The starting design was a minibinder of three helices, resting its first and third against an anti-sigma factor antagonist from Aeromicrobium.

Target sequence: MFEIGVDRVEGATVLQPRGRLTMASAGAFRDAVTTALHAGDQLVVIDLAGLAFIDSSGLGALAGAQRIAHAGDVPLRVCGASDQVRLAMELTNLDDLLQPFVTVDAALDAR

Starting binder sequence: SVSEERHIRILRRRLAAIPNLTPEQRREALRAIARFARLMAEAPESGDPDAYLAKLERSFDALMELLTRHA

Predicted starting complex, target first:
Amino acid sequence: MFEIGVDRVEGATVLQPRGRLTMASAGAFRDAVTTALHAGDQLVVIDLAGLAFIDSSGLGALAGAQRIAHAGDVPLRVCGASDQVRLAMELTNLDDLLQPFVTVDAALDAR
Amino acid sequence: SVSEERHIRILRRRLAAIPNLTPEQRREALRAIARFARLMAEAPESGDPDAYLAKLERSFDALMELLTRHA
């Protein structure tokens, strides 16, 4: 089961996807990111700590989120990737594009 | 290429760190790593880059499932 937590902290929206980010869940993820980017906050943070798995469709959704954020001039930061998710980002060089933070606090503090 | 060799080393190190793999499971994972590495080495030189990308993505997804299933 795929779920997305949403929290508002200090002018930022923190998205917390949980479970598996794949073709089946990419739409829900994309919708949540789009909503967060239009909420009027100064920053969107995607906390990947609850994500147990990502595949090529999921990586595409992450890259797409960055493109949408860039086009709208809203900073988007990612953090918390571990295990398979970190491996998947490294193998595709998505970590170069996204420059992930270690924690939510680090992503919030780098403002 | 140097980048591909680094990716293979990362994958093998990750595989070595998975506890409690049977020899059969380890061989399956090594074959998946080799398959992914071969696809990356082929590079998209043909006139059908969509077919190449689809094969690469399927191999990548299968490898990710294998590494997660046993961890």
């Amino acid at each position: 089961m795929f779920e997305i937590g949403v929290d508002r902290v200090e002018g930022a929206t923190v998205l917390q996807p949980r479970g598996r980010l794949t073709m089946a869940s990419a739409g829900a993820f994309r919708d949540a990111v789009t909503t967060a980017l239009h909420a009027g906050d100064q920053l969107v943070v995607i906390d990947l700590a609850g994500l147990a798995f990502i595949d090529s469709s999921g990586l595409g959704a992450l890259a797409g989120a960055q493109r949408i954020a860039h086009a709208g001039d809203v900073p988007l930061r990612v953090c918390g990737a571990s295990d398979q998710v970190r491996l998947a980002m490294e193998l595709t060089n998505l970590d170069d594009l996204l420059q992930p933070f270690v924690t939510v606090d680090a992503a919030l503090d780098a403002r | 290429s140097v980048s591909e060799e680094r990716h293979i080393r990362i994958l093998r190190r990750r595989l070595a760190a998975i506890p409690n793999l049977t020899p059969e499971q380890r061989r399956e994972a090594l074959r998946a790593i080799a398959r992914f590495a071969r696809l990356m080495a082929e590079a998209p030189e043909s006139g059908d880059p969509d077919a190449y990308l689809a094969k690469l993505e399927r191999s990548f997804d299968a490898l990710m499932e294998l590494l997660t299933r046993h961890a």

The binder's first helix lay along the target's Asp83, Leu87 and Leu91, while its third covered the target's Phe53, Asp55, Ser56 and Thr92 and reached Arg20. All structures and binding outcomes here were predicted, not measured.

The first design changed the binder's histidine 7 to lysine, methionine 64 to leucine and threonine 68 to aspartate. His7 had rested on target Leu91, Met64 on Phe53, Gln84 and Ala88, and Thr68 on Phe53. The changes left a much stronger predicted binder, which became the working design. Lys7 added a hydrogen bond to the target's Leu91 backbone, Leu64 kept Phe53, and Asp68 formed a salt bridge with Arg20. The new polar links plausibly helped, though no change was tested alone.

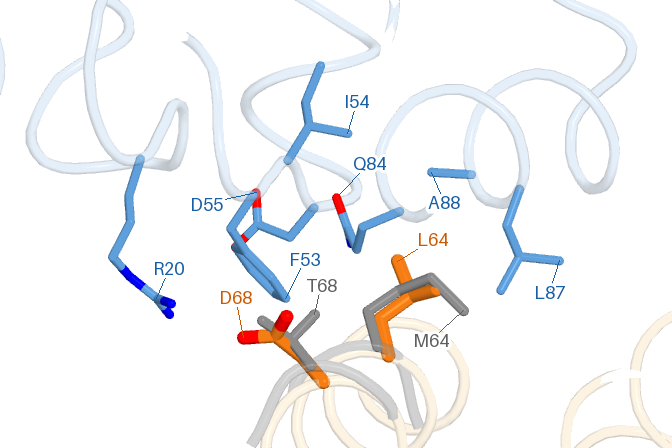
Methionine 64 to leucine and threonine 68 to aspartate near target Arg20 and Phe53, with old side chains gray, new ones orange and target residues blue. Here and below, any dashes link polar atoms that lie close in one sampled model; some don't hold up in repeat predictions, and the text doesn't count them.

Next came arginine 6 to methionine and leucine 67 to glycine. Arg6 had no stable target contact, and Leu67 only grazed target Leu87. With these changes, binding would probably have been severely compromised. No reliable pose emerged, perhaps because flexible glycine destabilized the third helix.

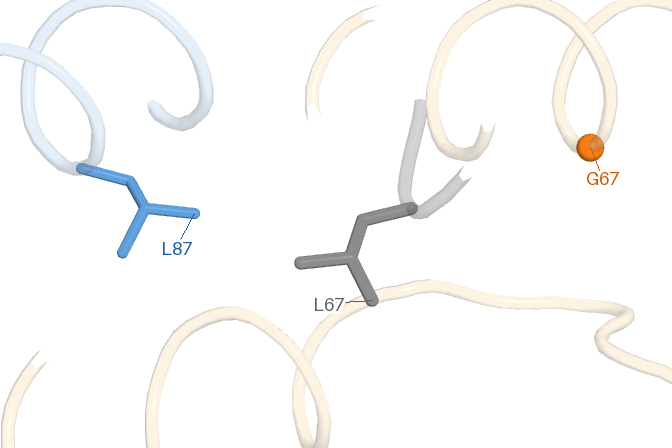
Leucine 67 to glycine near target Leu87, laid onto the earlier pose.

Another design combined arginine 14 to glutamate, leucine 64 to lysine and glutamate 65 to leucine. Arg14 had brushed target Asp83, Gln84 and Leu87, Leu64 and Glu65 had touched Phe53, and Glu65 had paired with Arg20. Against the working design, it ranked far lower for predicted binding. Its placement was uncertain. An acid near target Asp83, a charge against Phe53 and a forfeited salt bridge could each have hurt.

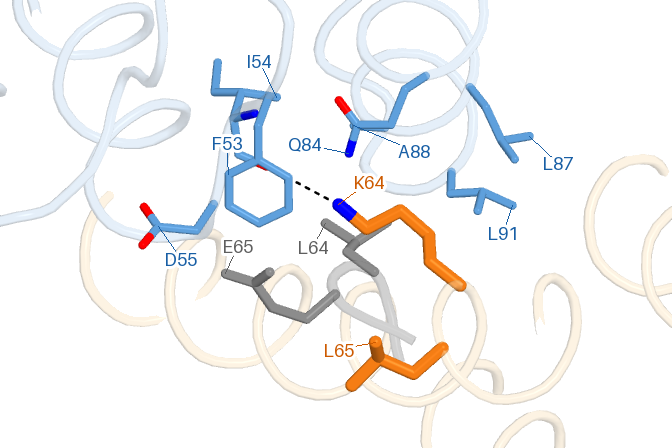
Leucine 64 to lysine and glutamate 65 to leucine near target Phe53, Asp55 and Ala88.

Glutamate 57 to aspartate was paired with phenylalanine 60 to leucine. Glu57 had touched target Ser56, while Phe60 had spanned Ser56, Leu59, Ala88, Leu91 and Thr92. The pair left a stronger predicted binder and was carried forward. Asp57 still met Ser56, Leu60 retained only Leu91, and binder Leu11 regained an earlier contact with target Leu87. Smaller side chains may have let the helices settle more comfortably.

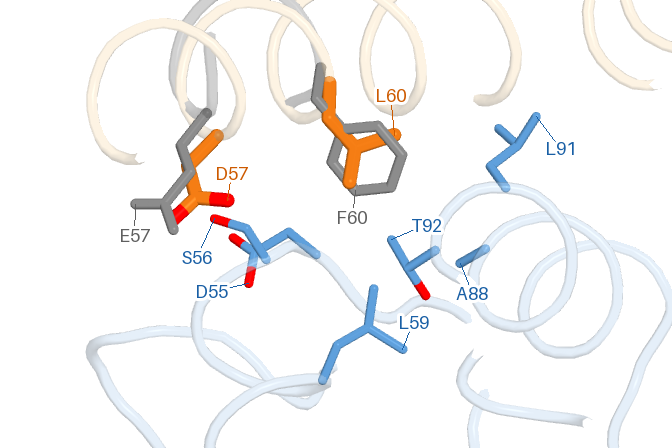
Phenylalanine 60 to leucine and glutamate 57 to aspartate near target Ser56, Leu59 and Leu91.

Lysine 7 to methionine came with leucine 64 to tryptophan. Lys7 had hydrogen-bonded to the target's Leu91 backbone and Asn93, and Leu64 had sat against Phe53 and Ala88. Binding would probably have suffered greatly. The model found no dependable pose. Methionine cannot donate lysine's hydrogen bonds, and tryptophan may have been too bulky.

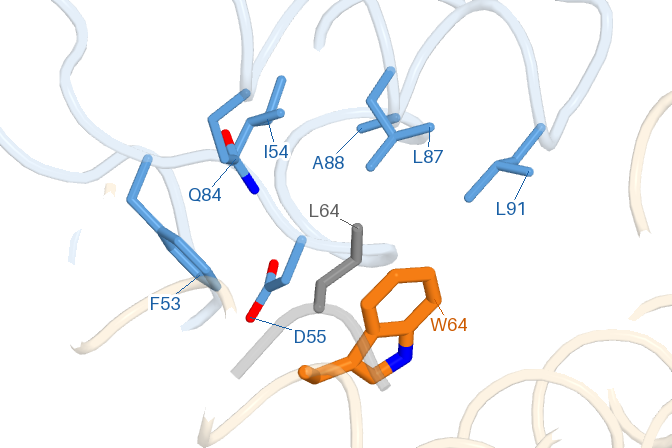
Leucine 64 to tryptophan near target Phe53 and Ala88, laid onto the earlier pose.

The next design took isoleucine 10 to methionine, aspartate 57 to leucine and glutamate 65 to leucine. Ile10 had skimmed target Leu87 and Glu90, Asp57 had touched Ser56, and Glu65 had paired with Arg20. Its predicted binding ranked far below the working design's. Met10 packed against target Leu87 and Leu57 against Ser56, Leu59 and Thr92, but Leu65 held only Phe53. The added packing may not have repaid the lost salt bridge.

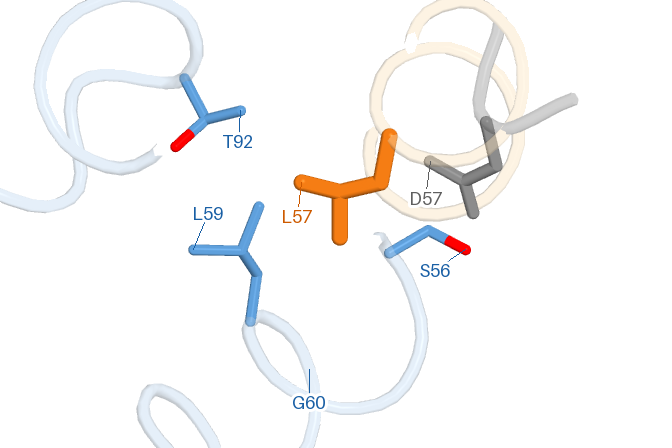
Aspartate 57 to leucine near target Ser56, Leu59 and Thr92.

Serine 3 to glutamate accompanied phenylalanine 36 to leucine. Ser3 had just reached target Asn93, and Phe36, on the second helix, had leaned on Leu91. This left a much weaker predicted binder. Neither new residue held a target contact, and binder Lys7 lost its backbone hydrogen bond. The aromatic ring may have helped enclose target Leu91.

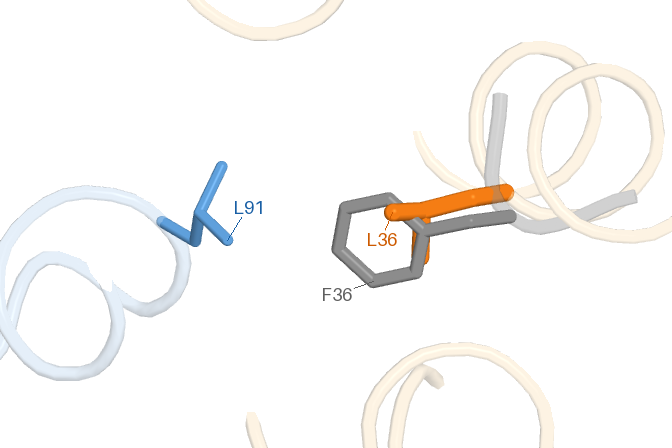
Phenylalanine 36 to leucine near target Leu91.

Serine 3 to aspartate was then tried with leucine 39 to alanine, a position with no lasting target contact. Binding would probably have improved, and this became the working design. Asp3 only grazed target Asn93, as serine had, and Ala39 stayed clear. Elsewhere, binder Arg14 and Asp50 formed salt bridges with target Asp83 and Arg67, respectively, and binder Tyr52 met target Thr92. The benefit therefore seemed indirect, perhaps a shift in how the helices sat.

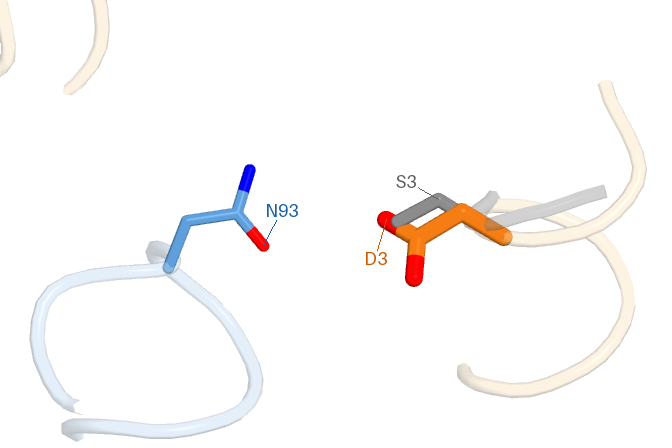
Serine 3 to aspartate near target Asn93.

Aspartate 57 to histidine was combined with leucine 60 to isoleucine. Asp57 now barely reached target Ser56, while Leu60 rested on Ser56 and Leu91. The variant ranked below the working design for predicted binding. His57 pressed on Ser56, Ile60 only brushed Leu91 and Thr92, and the salt bridges to target Asp83 and Arg67 vanished. A larger residue at 57 or isoleucine's early branching may have displaced the helix.

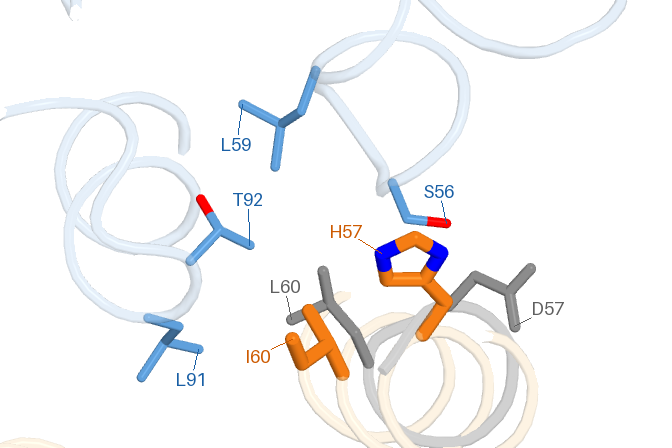
Leucine 60 to isoleucine and aspartate 57 to histidine near target Ser56, Leu91 and Thr92.

At the same positions, facing target Ser56 and Leu91, came aspartate 57 to glutamine and leucine 60 to glutamine. These left a far weaker predicted binder. Gln57 touched Ser56, Gln60 made only glancing contacts, and the same salt bridges disappeared. A polar amide probably suited the greasy surface around target Leu59 and Leu91 poorly.

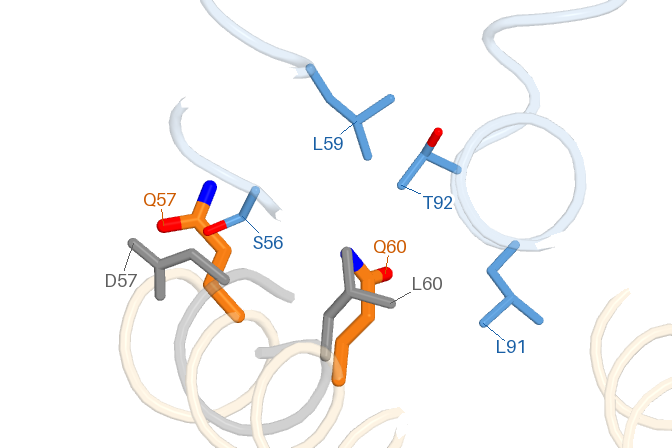
Leucine 60 to glutamine and aspartate 57 to glutamine near target Ser56, Leu59 and Leu91.

Aspartate 50 to asparagine came with leucine 56 to glutamate. Asp50 had paired with target Arg67, and Leu56 had covered Thr92. Binding would probably have been badly compromised. Both replacements merely skimmed the target. Neutral asparagine could not keep the salt bridge, and glutamate likely paid a price for bringing charge to a hydrophobic position.

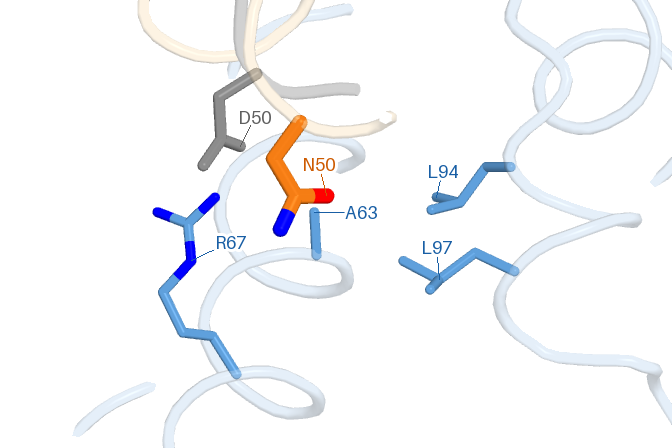
Aspartate 50 to asparagine near target Ala63, Arg67 and Leu94.

Arginine 6 to tyrosine was paired with aspartate 61 to lysine. Arg6 had been free of the target, whereas Asp61 had hydrogen-bonded to target Ser56, both side chain and backbone, despite the like charge of nearby Asp55. Predicted binding ranked lower than the working design's. Tyr6 stayed free, and Lys61 touched target Asp55 and bonded to Ser57 instead. The bonds to Ser56 may have mattered more than relieving the repulsion.

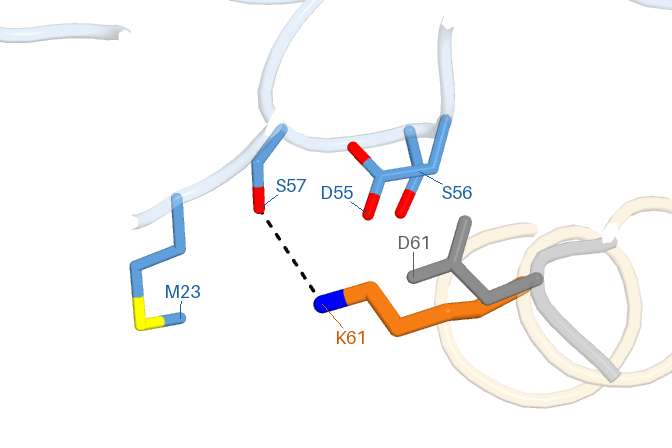
Aspartate 61 to lysine near target Asp55, Ser56 and Ser57.

Phenylalanine 36 to tyrosine and glutamate 65 to tyrosine followed. Phe36 had touched target Leu91, and Glu65 had met Arg20 and Phe53. They left a weaker predicted binder. Tyr36 hydrogen-bonded to the target's Leu91 backbone while binder Lys7 lost that bond, and Tyr65 traded Arg20 for a hydrogen bond to Asp55. The new bonds apparently did not repay the old.

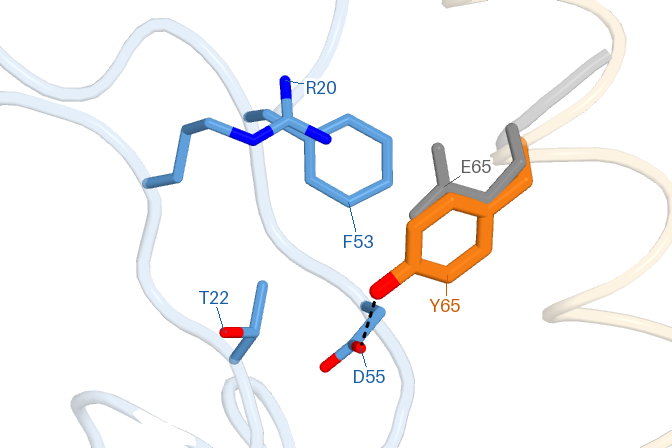
Glutamate 65 to tyrosine near target Arg20, Phe53 and Asp55.

Another design changed arginine 14 to histidine, aspartate 50 to glutamine and leucine 64 to tyrosine. Arg14 had paired with target Asp83, Asp50 with Arg67, and Leu64 had lain on Phe53 and Ala88. Binding would probably have deteriorated sharply. His14 kept only Leu87, Gln50 hydrogen-bonded to Arg67, and Tyr64 extended to Asp55. Losing both salt bridges was a likely cause, perhaps with crowding from the ring.

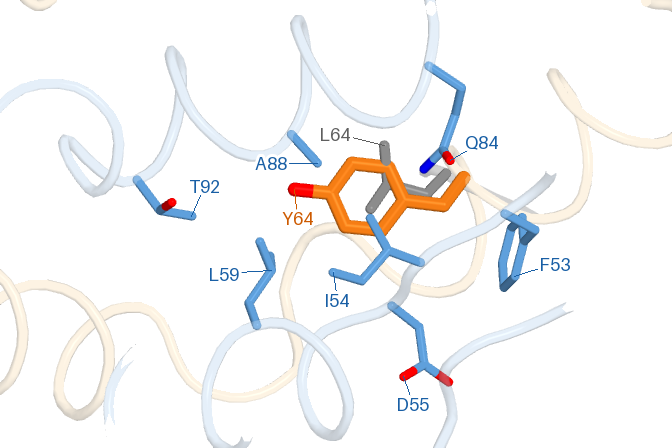
Leucine 64 to tyrosine near target Phe53, Asp55 and Ala88.

Lysine 7 to tyrosine, leucine 56 to glutamate and leucine 60 to phenylalanine were tried together. The old residues had collectively touched target Ser56 and the stretch from Leu91 to Asn93. The variant ranked far below the working design for predicted binding. With no trustworthy pose, contacts could not explain why, though Glu56 had also featured in an earlier large decline.

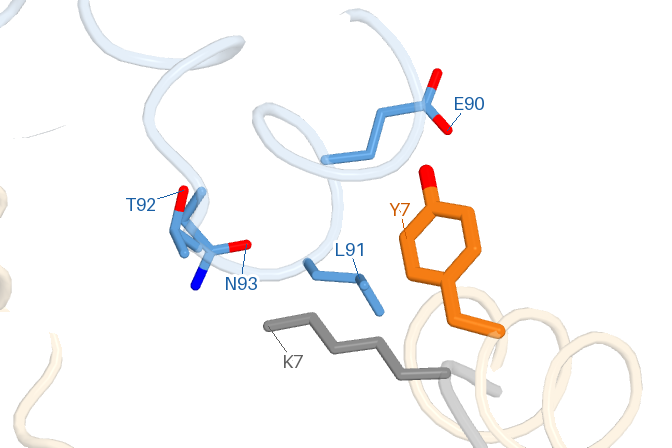
Lysine 7 to tyrosine near target Leu91, Thr92 and Asn93.

Lysine 7 to valine came with arginine 14 to tyrosine and glutamate 65 to arginine. The originals had bonded to target Leu91 and Asn93, to Asp83, and to Arg20, respectively. This left a much weaker predicted binder. Val7 still touched Leu91 and Tyr14 lay against Asp83 and Leu87, while Arg65 only grazed Phe53. Packing seemed a poor substitute for the lost polar links.

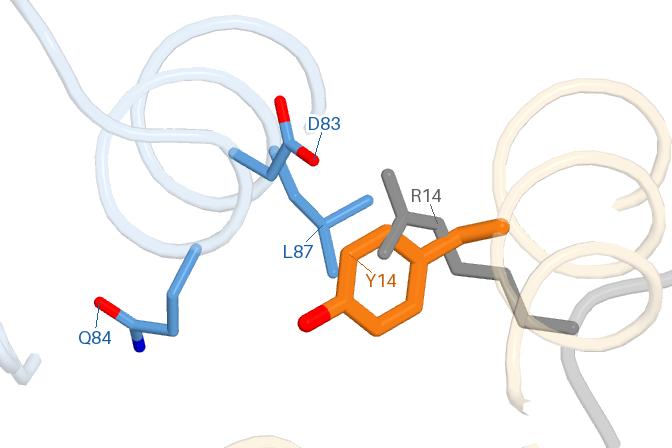
Arginine 14 to tyrosine near target Asp83, Gln84 and Leu87.

Leucine 53 to alanine was combined with leucine 56 to phenylalanine and glutamate 65 to arginine. Leu53 had covered target Ser56, Leu59 and Thr92, Leu56 had touched Thr92, and Glu65 had paired with Arg20. Binding would probably have been greatly compromised. Ala53 kept only Thr92, Phe56 made little contact, and Arg65 paired with target Asp55 instead. That bridge presumably could not offset the thinner packing and the loss of binder Arg14's bridge to target Asp83.

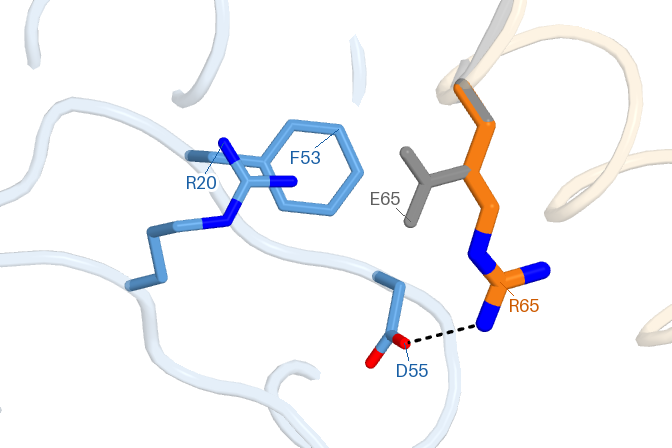
Glutamate 65 to arginine near target Arg20, Phe53 and Asp55.

The best design overall was the working design, carrying Asp3, Lys7, Ala39, Asp57, Leu60, Leu64 and Asp68. Its interface was confidently modelled, and its predicted binding far exceeded that of the start.

Final binder sequence: SVDEERKIRILRRRLAAIPNLTPEQRREALRAIARFARAMAEAPESGDPDAYLAKLDRSLDALLELLDRHA

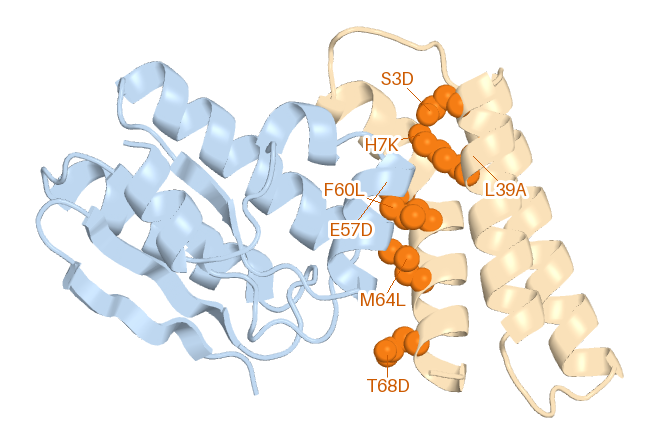
The final complex, with the target pale blue, the binder pale orange and side chains that differ from the start as orange spheres.

For this target, the predictions favored a hydrophobic center of moderate bulk: binder leucines at 53, 56, 60 and 64 over target Phe53, Leu59, Ala88, Leu91 and Thr92, with binder Leu11 and Phe36 also meeting Leu91. Around it they favored matched polar partners. Binder Lys7 bonded to the target's Leu91 backbone and Asn93, Arg14 to Asp83, Asp50 to Arg67, Asp61 to Ser56, and both Glu65 and Asp68 to Arg20.

Since changes always came in groups, the lessons for single positions remain inferences. The predictions argued against charged or polar residues among the central leucines, aromatic rings at binder position 64, residues larger than aspartate at 57, glycine at 67, and giving up salt bridges for extra packing.